# Nanobody variants against a Spirochaetota phosphoglycolate phosphatase

The target is phosphoglycolate phosphatase from Spirochaetota: MRIYRIPQKTRTIIFDIDGTLYTDKLYVFEQVDAQVRHFAHIRGISEQAARHMIAGYRKTWSASHGGKKISLGNTFAAFGIPIETSVKWREMLLAPEHYLHPDPLLQQTISTLKERFALICVTNNPVAAARRTLAAIGADTLLPDIIGLDTCGKSKPAKEVLELAAERTATPFSQCLSVGDRYDIDVALPLELGMGGIVVSGVEEVYQLPELLCPRHIAPGT

The starting nanobody, numbered sequentially along its chain: AVQLQASGGGFVQPGGSLRLSCAASGFTVSYYMMGWFRQAPGKEREFVSAILGDLTFTYYADSVKGRFTISRDNSKNTVYLQMNSLRAEDTATYYCARIFELELVGGRVSATADVWGQGTQVTVSS

In silico complex, binder last:
Amino acid sequence: MRIYRIPQKTRTIIFDIDGTLYTDKLYVFEQVDAQVRHFAHIRGISEQAARHMIAGYRKTWSASHGGKKISLGNTFAAFGIPIETSVKWREMLLAPEHYLHPDPLLQQTISTLKERFALICVTNNPVAAARRTLAAIGADTLLPDIIGLDTCGKSKPAKEVLELAAERTATPFSQCLSVGDRYDIDVALPLELGMGGIVVSGVEEVYQLPELLCPRHIAPGT
Amino acid sequence: AVQLQASGGGFVQPGGSLRLSCAASGFTVSYYMMGWFRQAPGKEREFVSAILGDLTFTYYADSVKGRFTISRDNSKNTVYLQMNSLRAEDTATYYCARIFELELVGGRVSATADVWGQGTQVTVSS
């Protein structure tokens, strides 16, 4: 766990979902591969041919753009698939319940944090896909507030999604804590905006947040 | 200019106590993670203690747990290290620092600092 700042008066925790509230490499891979297999079906080509086309385009694009990475959605757009269409593929194709299971320790962790903090999720996935992921780990009723890709039309890192998270929780940036698994996506911009930031390596470190953020206090009045 | 001024070092007998002070200027200590490091002659600089907020967010190296206490006075913009039951092994130059990143792994603590104070010498000898 990497701690960058914890606000003195933390009121809101902004959670990333994928790679933060669960850790499953097969599901992370499947989120990409399911869309590539669907692209193969639409084009009438083999799945291996589609994987080669997508990987080849992304590699060539990265080489001509200083090593930057193109999103999967923009890759499909280069092959004539509108971005709004490939976003709908995530809602249609992904089945998180085949990979993820109810996590009672996460549920207990979130329930404990809700006693002291407002909790909101911010994700680069569509809201419907994110809610289905939360349902698969048993956290959907505990985390009803989700800002997804389709909420503002913006992906992290973007000030607009953080402004909306602060607005929905009635919390100034200086009292928000962003928790995610990637510094550049989840924490760097929050720190610039005056929020706190924690990077976790997986859900096991999320389990530790109540002890970090809700410690038993020495008796007051001394 | 951002500065950290450490003071309160000195010569003390084994079992004695010292209190180190670290006055900050150019930033507000309560908005940052603050800590103490030490370097004995011929050794690498090592983490001693960190404070992230109020007293409930303190961390210590195993070698100093139960003997050293980090604290902060926000009205004076100052961090303290109370060192009790001092041992010869505690002899070092002590540095206060502003911590950019605190890493917690399996109960172990490490820290990366972005601002360093000048050292203050602590010598524990009979």

Every structure and outcome here is a computed prediction, and none has been checked by experiment.

## CDR3 and the target's N-terminal strand

What does L102G in CDR3 do to the starting nanobody, the first parent sequence?

Computed binding goes down sharply. The binder's Leu102 forms a backbone-to-backbone hydrogen bond with target Ile3, a strand residue, and rests against it. With glycine, the nanobody cannot be placed reliably. Glycine can make the same backbone bond, so the likely costs are lost nonpolar surface and a more flexible loop.

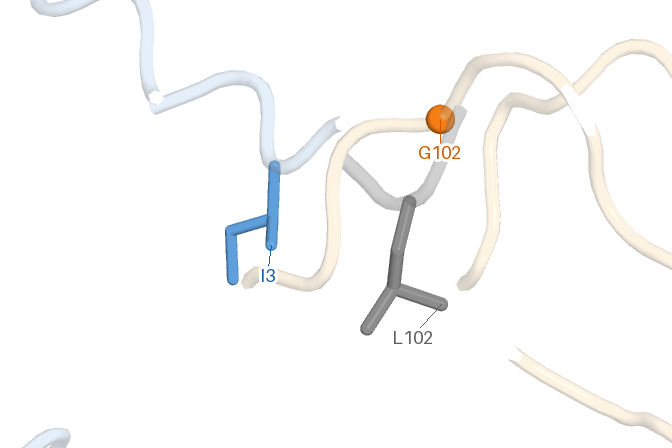
L102G is overlaid on the parent's pose near target Ile3, with the old residue gray, the new one orange and the target blue. In every panel, a dashed line is a polar contact in that particular model; a bond that most other predictions lack is treated as absent in the text.

How does tryptophan fare at the same position, in L102W?

This design is predicted to bind far worse. Leucine's pairing with target Ile3 gives way to an uncertain arrangement of the two proteins. Taken with the glycine result, this suggests a site suited to a medium-sized side chain.

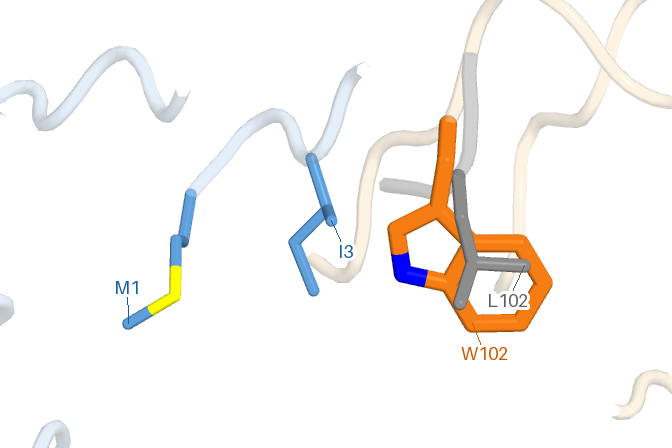
L102W is overlaid on the parent's pose beside target Met1 and Ile3.

What follows when E103R reverses a charge in CDR3?

Predicted binding is greatly improved, and E103R joins the parent sequence. Both the old glutamate and the new arginine lie against target Arg2. The contacts do not explain the gain, since simple charge pairing would favor glutamate.

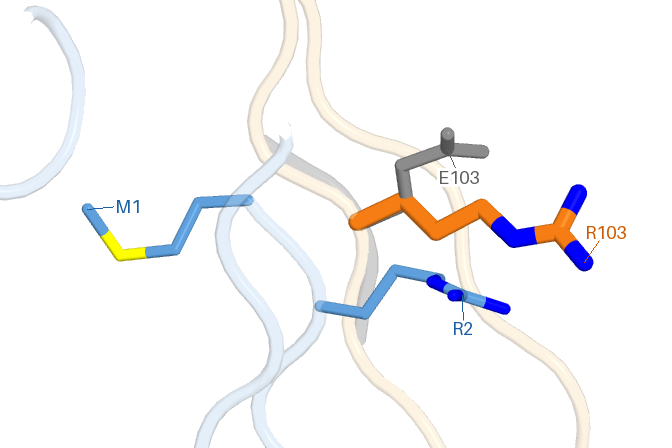
E103R is shown with target Met1 and Arg2.

With Arg103 in the binder, what is the effect of F100M?

The edit is predicted to destabilize the complex. The binder's Phe100 sits against target Tyr4, whereas methionine only grazes target Ile3 and Tyr4. A flat ring probably covers the tyrosine better than a flexible chain can. Binder Tyr59 gains contact with target Leu212, but the design still falls short.

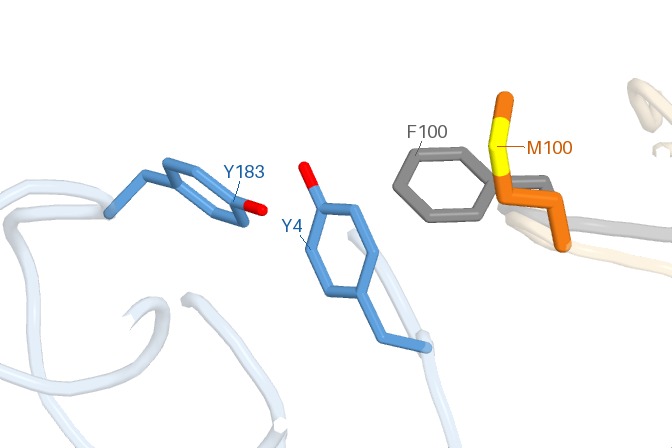
F100M is shown with target Tyr4 and Tyr183.

## CDR2 alongside CDR3

How does Y59I in CDR2 compare with the parent sequence?

Predicted binding is essentially unchanged, and tyrosine stays. In the parent, binder Tyr59 only brushes Leu212 on a target helix, and isoleucine makes no lasting contact. There appears to be little to lose here.

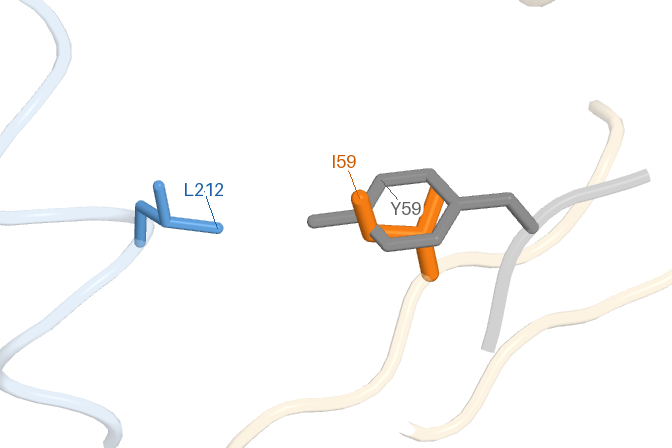
Y59I is shown with target Leu212.

What happens when F57Y in CDR2 is combined with E101L in CDR3?

The result is expected to be a much weaker binder. In the parent, Phe57 lies against target Leu212 and Pro215, while Glu101 contacts target Arg2 and Tyr4 and hydrogen-bonds to the latter. The variant has no dependable bound structure. Leucine's side chain cannot form that hydrogen bond, but the hydroxyl added at position 57 could also contribute.

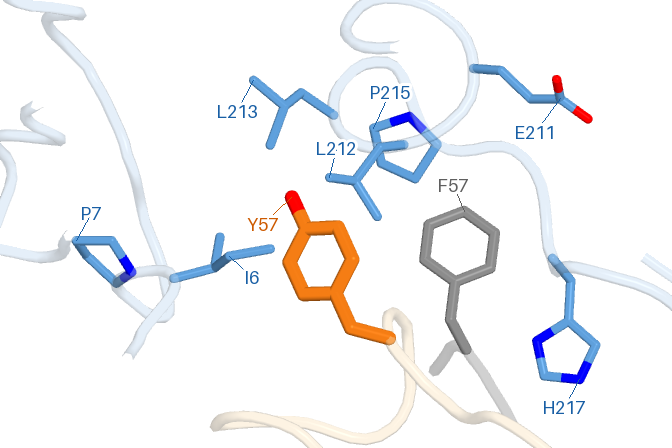
F57Y is shown among target residues including Ile6, Leu212, Leu213 and Pro215.

What comes of editing two CDR3 neighbors, with F100W and L102K?

Predicted binding is severely reduced. The parent's Phe100 and Leu102 meet target Tyr4 and Ile3 respectively, and after the edits the nanobody's placement is unresolved. One edit enlarges a ring and the other brings a charge to a nonpolar contact. Either could be responsible, though position 102 has already proved sensitive by itself.

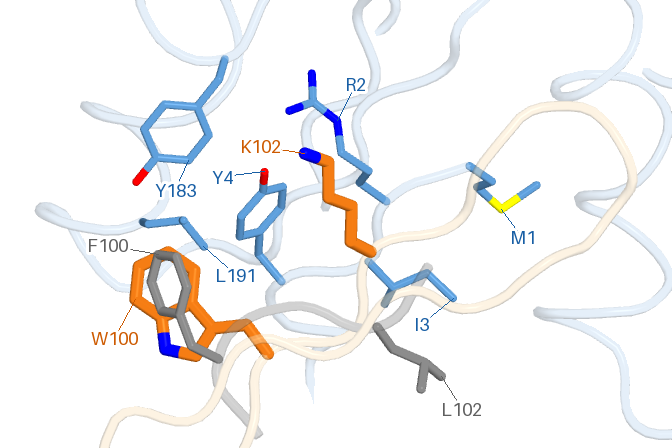
F100W and L102K are overlaid on the parent's pose near target residues including Ile3, Tyr4 and Tyr183.

Does L55M in CDR2 make a difference?

Computed binding stays about level, so the edit is not kept. The binder's Leu55 has no persistent partner, while methionine reaches target Pro215. An extra contact need not bring a predicted gain.

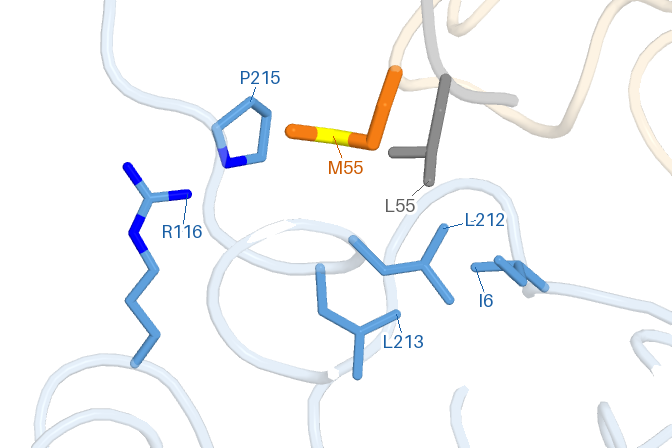
L55M is shown with target Ile6, Arg116, Leu212, Leu213 and Pro215.

How does a design with two new tyrosines, T56Y and R103Y, perform?

The pair is predicted to destabilize the complex greatly. In the parent, Thr56 touches target His217 and Arg103 lies along target Arg2, but no trustworthy docking emerges for the variant. Losing arginine is a plausible cause, given the effect of E103R, although the added bulk at position 56 cannot be ruled out.

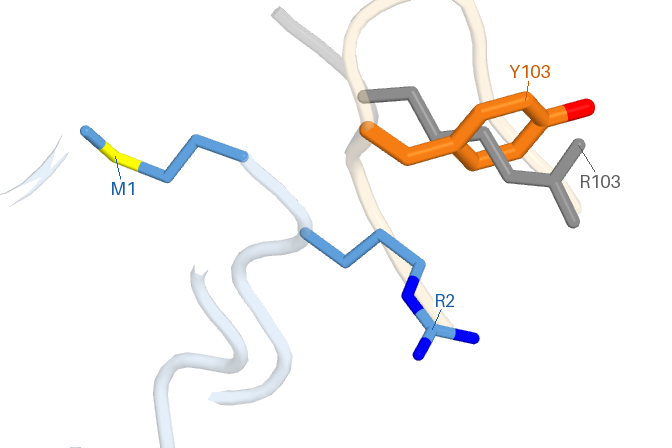
R103Y is overlaid on the parent's pose beside target Met1 and Arg2.

## The loops around the target's N-terminal segment

What do Y31D in CDR1 and G53N in CDR2 do together?

Computed binding goes up, and both edits enter the parent sequence. The binder's Tyr31 only skims target Arg5, whereas Asp31 makes a hydrogen bond to it involving the backbone. Asn53 lightly touches target loop residues Ile6 and Gln8, where glycine has no stable contact. Meanwhile, binder Phe57 loses its contact with target Pro215. The new polar contacts may account for the gain, but neither edit is tested alone.

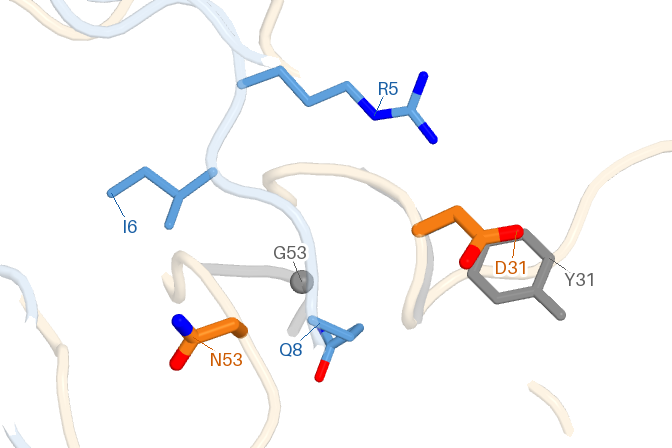
Y31D and G53N are shown with target Arg5, Ile6 and Gln8.

How does this parent sequence respond to L104G in CDR3?

The design is predicted to bind much worse. The binder's Leu104 pairs its backbone with that of target Met1 and leans on target Ile3. With glycine, no clear binding arrangement is found. As at position 102, leucine probably both covers nonpolar surface and steadies the backbone for pairing.

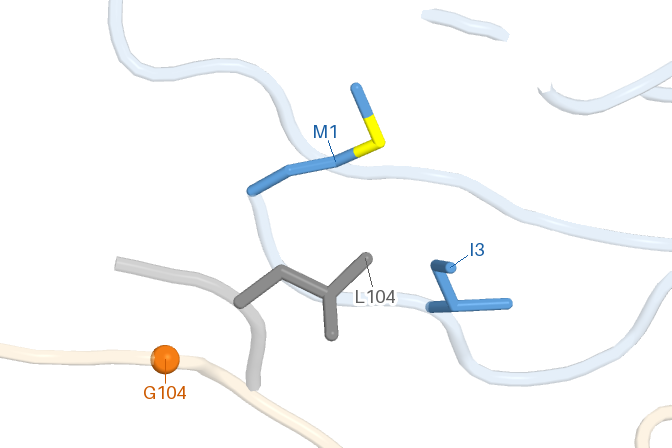
L104G is overlaid on the parent's pose beside target Met1 and Ile3.

What does an aromatic side chain do in CDR1, with M33Y?

Computed binding drops steeply. Tyrosine meets target Ile3 and Tyr4 just as methionine does, and binder Phe57 regains contact with target Pro215, so the contacts offer no clear cause. Perhaps a rigid ring fits poorly in a space to which methionine can adapt.

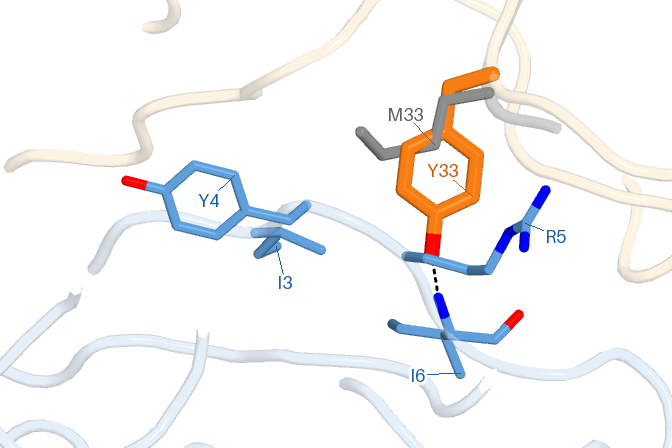
M33Y is shown with target Ile3, Tyr4, Arg5 and Ile6.

What happens when R103D places an acid in CDR3?

Predicted binding is reduced. Aspartate still touches target Arg2 and removes the close approach of two positive charges, but binder Leu102 no longer rests on target Ile3. Arginine may support the local fit in a way that outweighs charge repulsion.

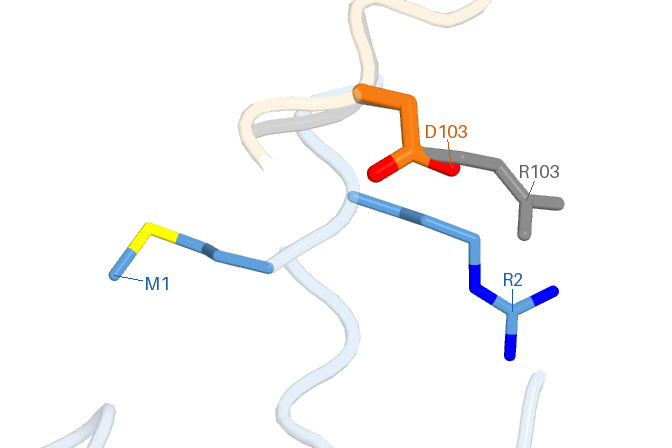
R103D is shown with target Met1 and Arg2.

## The CDR2 loop and the CDR3 contact face

How does a larger side chain fare in CDR2, with L55W?

Predicted binding is much the same, and leucine is retained. Neither residue holds a consistent contact with the target, although binder Asn53 gains a hydrogen bond to the backbone of target Ile6. Together with L55M, this suggests that position 55 is tolerant and contributes little.

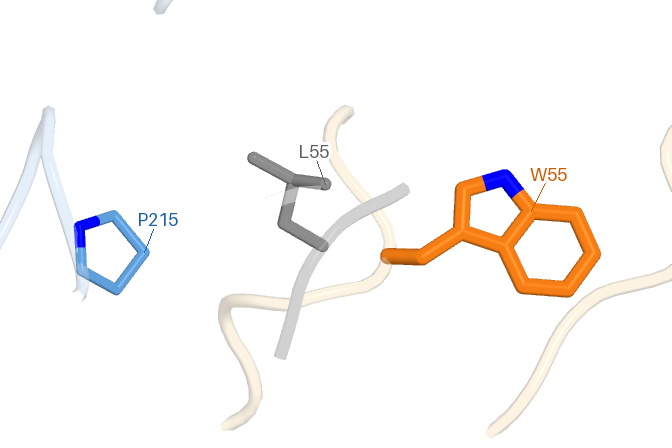
L55W is shown with target Pro215.

What is the outcome of pairing D54S with E101I?

This design is expected to be a far weaker binder. At binder position 54, aspartate and serine alike only graze target Gln8. Ile101 stays against target Arg2 and Tyr4 but lacks glutamate's hydrogen bond to Tyr4, and binder Arg103 loses contact with Arg2. Hydrogen bonds gained between binder Asn53 and target Ile6 and Gln8 do not compensate. As with E101L, the loss of glutamate is a likely cause, but a second edit clouds the inference.

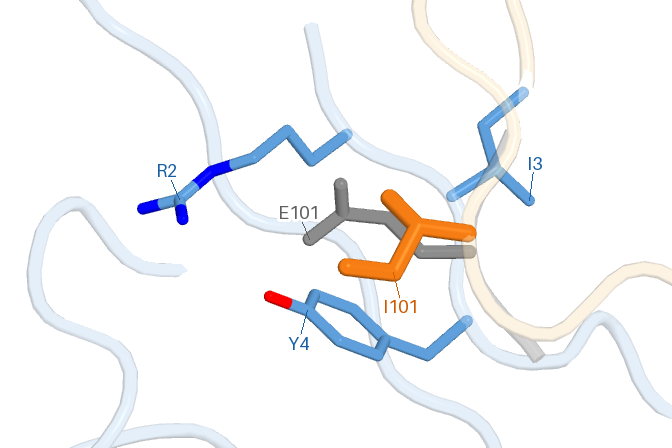
E101I is shown with target Arg2, Ile3 and Tyr4.

What does exchanging a ring for an amide do in CDR2, with F57N?

The edit is predicted to stabilize the complex and becomes part of the parent sequence. The binder's Phe57 rests against target Leu212, whereas Asn57 hydrogen-bonds to that residue's backbone. Binder Asn53 also gains a hydrogen bond to the backbone of target Ile6. A small amide seems to suit this spot because it can satisfy an accessible backbone group, which a phenyl ring cannot.

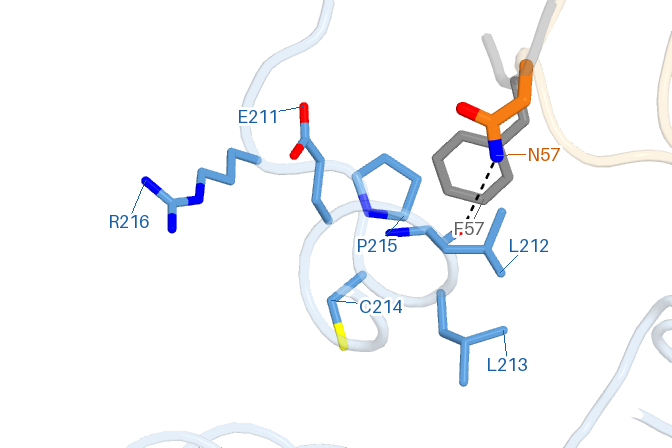
F57N is shown with target residues Glu211 through Arg216.

How do two acidic edits in CDR3, F100D and R103E, affect the design?

Computed binding goes down, and neither edit is kept. The binder's Phe100 contacts target Tyr4 and Tyr183, while aspartate only brushes target Ile3 and Tyr4. Glu103 remains against target Arg2, but binder Glu101 loses both its contact with Arg2 and its hydrogen bond to Tyr4. Earlier single edits favor phenylalanine and arginine at these positions, so both changes may contribute.

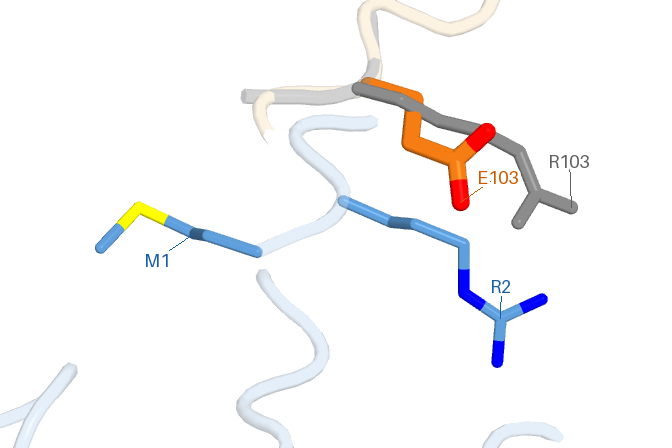
R103E is shown with target Met1 and Arg2.

## The whole interface

The best design overall carries Y31D, G53N, F57N and E103R, and it is predicted to bind far better than the starting nanobody, with a confidently modelled interface.

Its sequence is: AVQLQASGGGFVQPGGSLRLSCAASGFTVSDYMMGWFRQAPGKEREFVSAILNDLTNTYYADSVKGRFTISRDNSKNTVYLQMNSLRAEDTATYYCARIFELRLVGGRVSATADVWGQGTQVTVSS

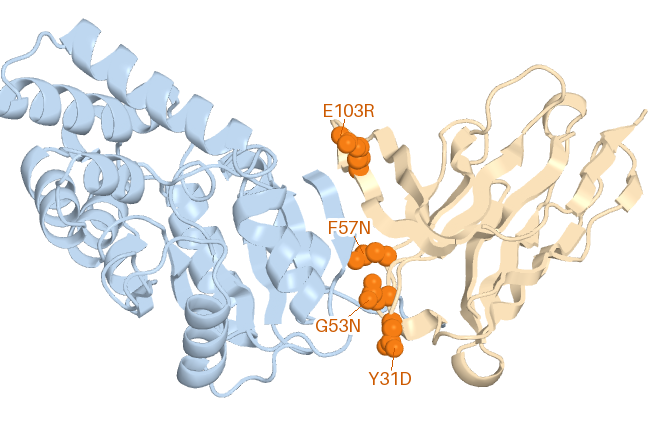
The final complex is shown with the target pale blue, the binder pale orange and the side chains that differ from the start as orange spheres.

The predictions favor a binder that lays CDR3 along the target's N-terminal strand. Binder Leu102 and Leu104 pair with the backbones of target Ile3 and Met1, and both cover Ile3. An aromatic Phe100 meets target Tyr4 and Tyr183, while the flexible Met33 in CDR1 fits against target Ile3 and Tyr4. An acidic Glu101 supplies a hydrogen bond to target Tyr4 and a salt bridge with target Arg2. At binder position 103, arginine is preferred to either acid despite the positive charge nearby.

Around this core, the predictions favor small polar residues. Binder Asn53 and Asn57 hydrogen-bond to the target backbone at Ile6 and Leu212, though the benefit of Asn53 is seen only together with Asp31. Binder positions 55 and 59 are indifferent to the edits tried.

The changes to avoid are glycine at 102 or 104, tryptophan at 102, tyrosine at 33, loss of the ring at 100 and an acid at 103. Nonpolar replacements for Glu101 also look unfavorable, although that evidence comes only from paired edits.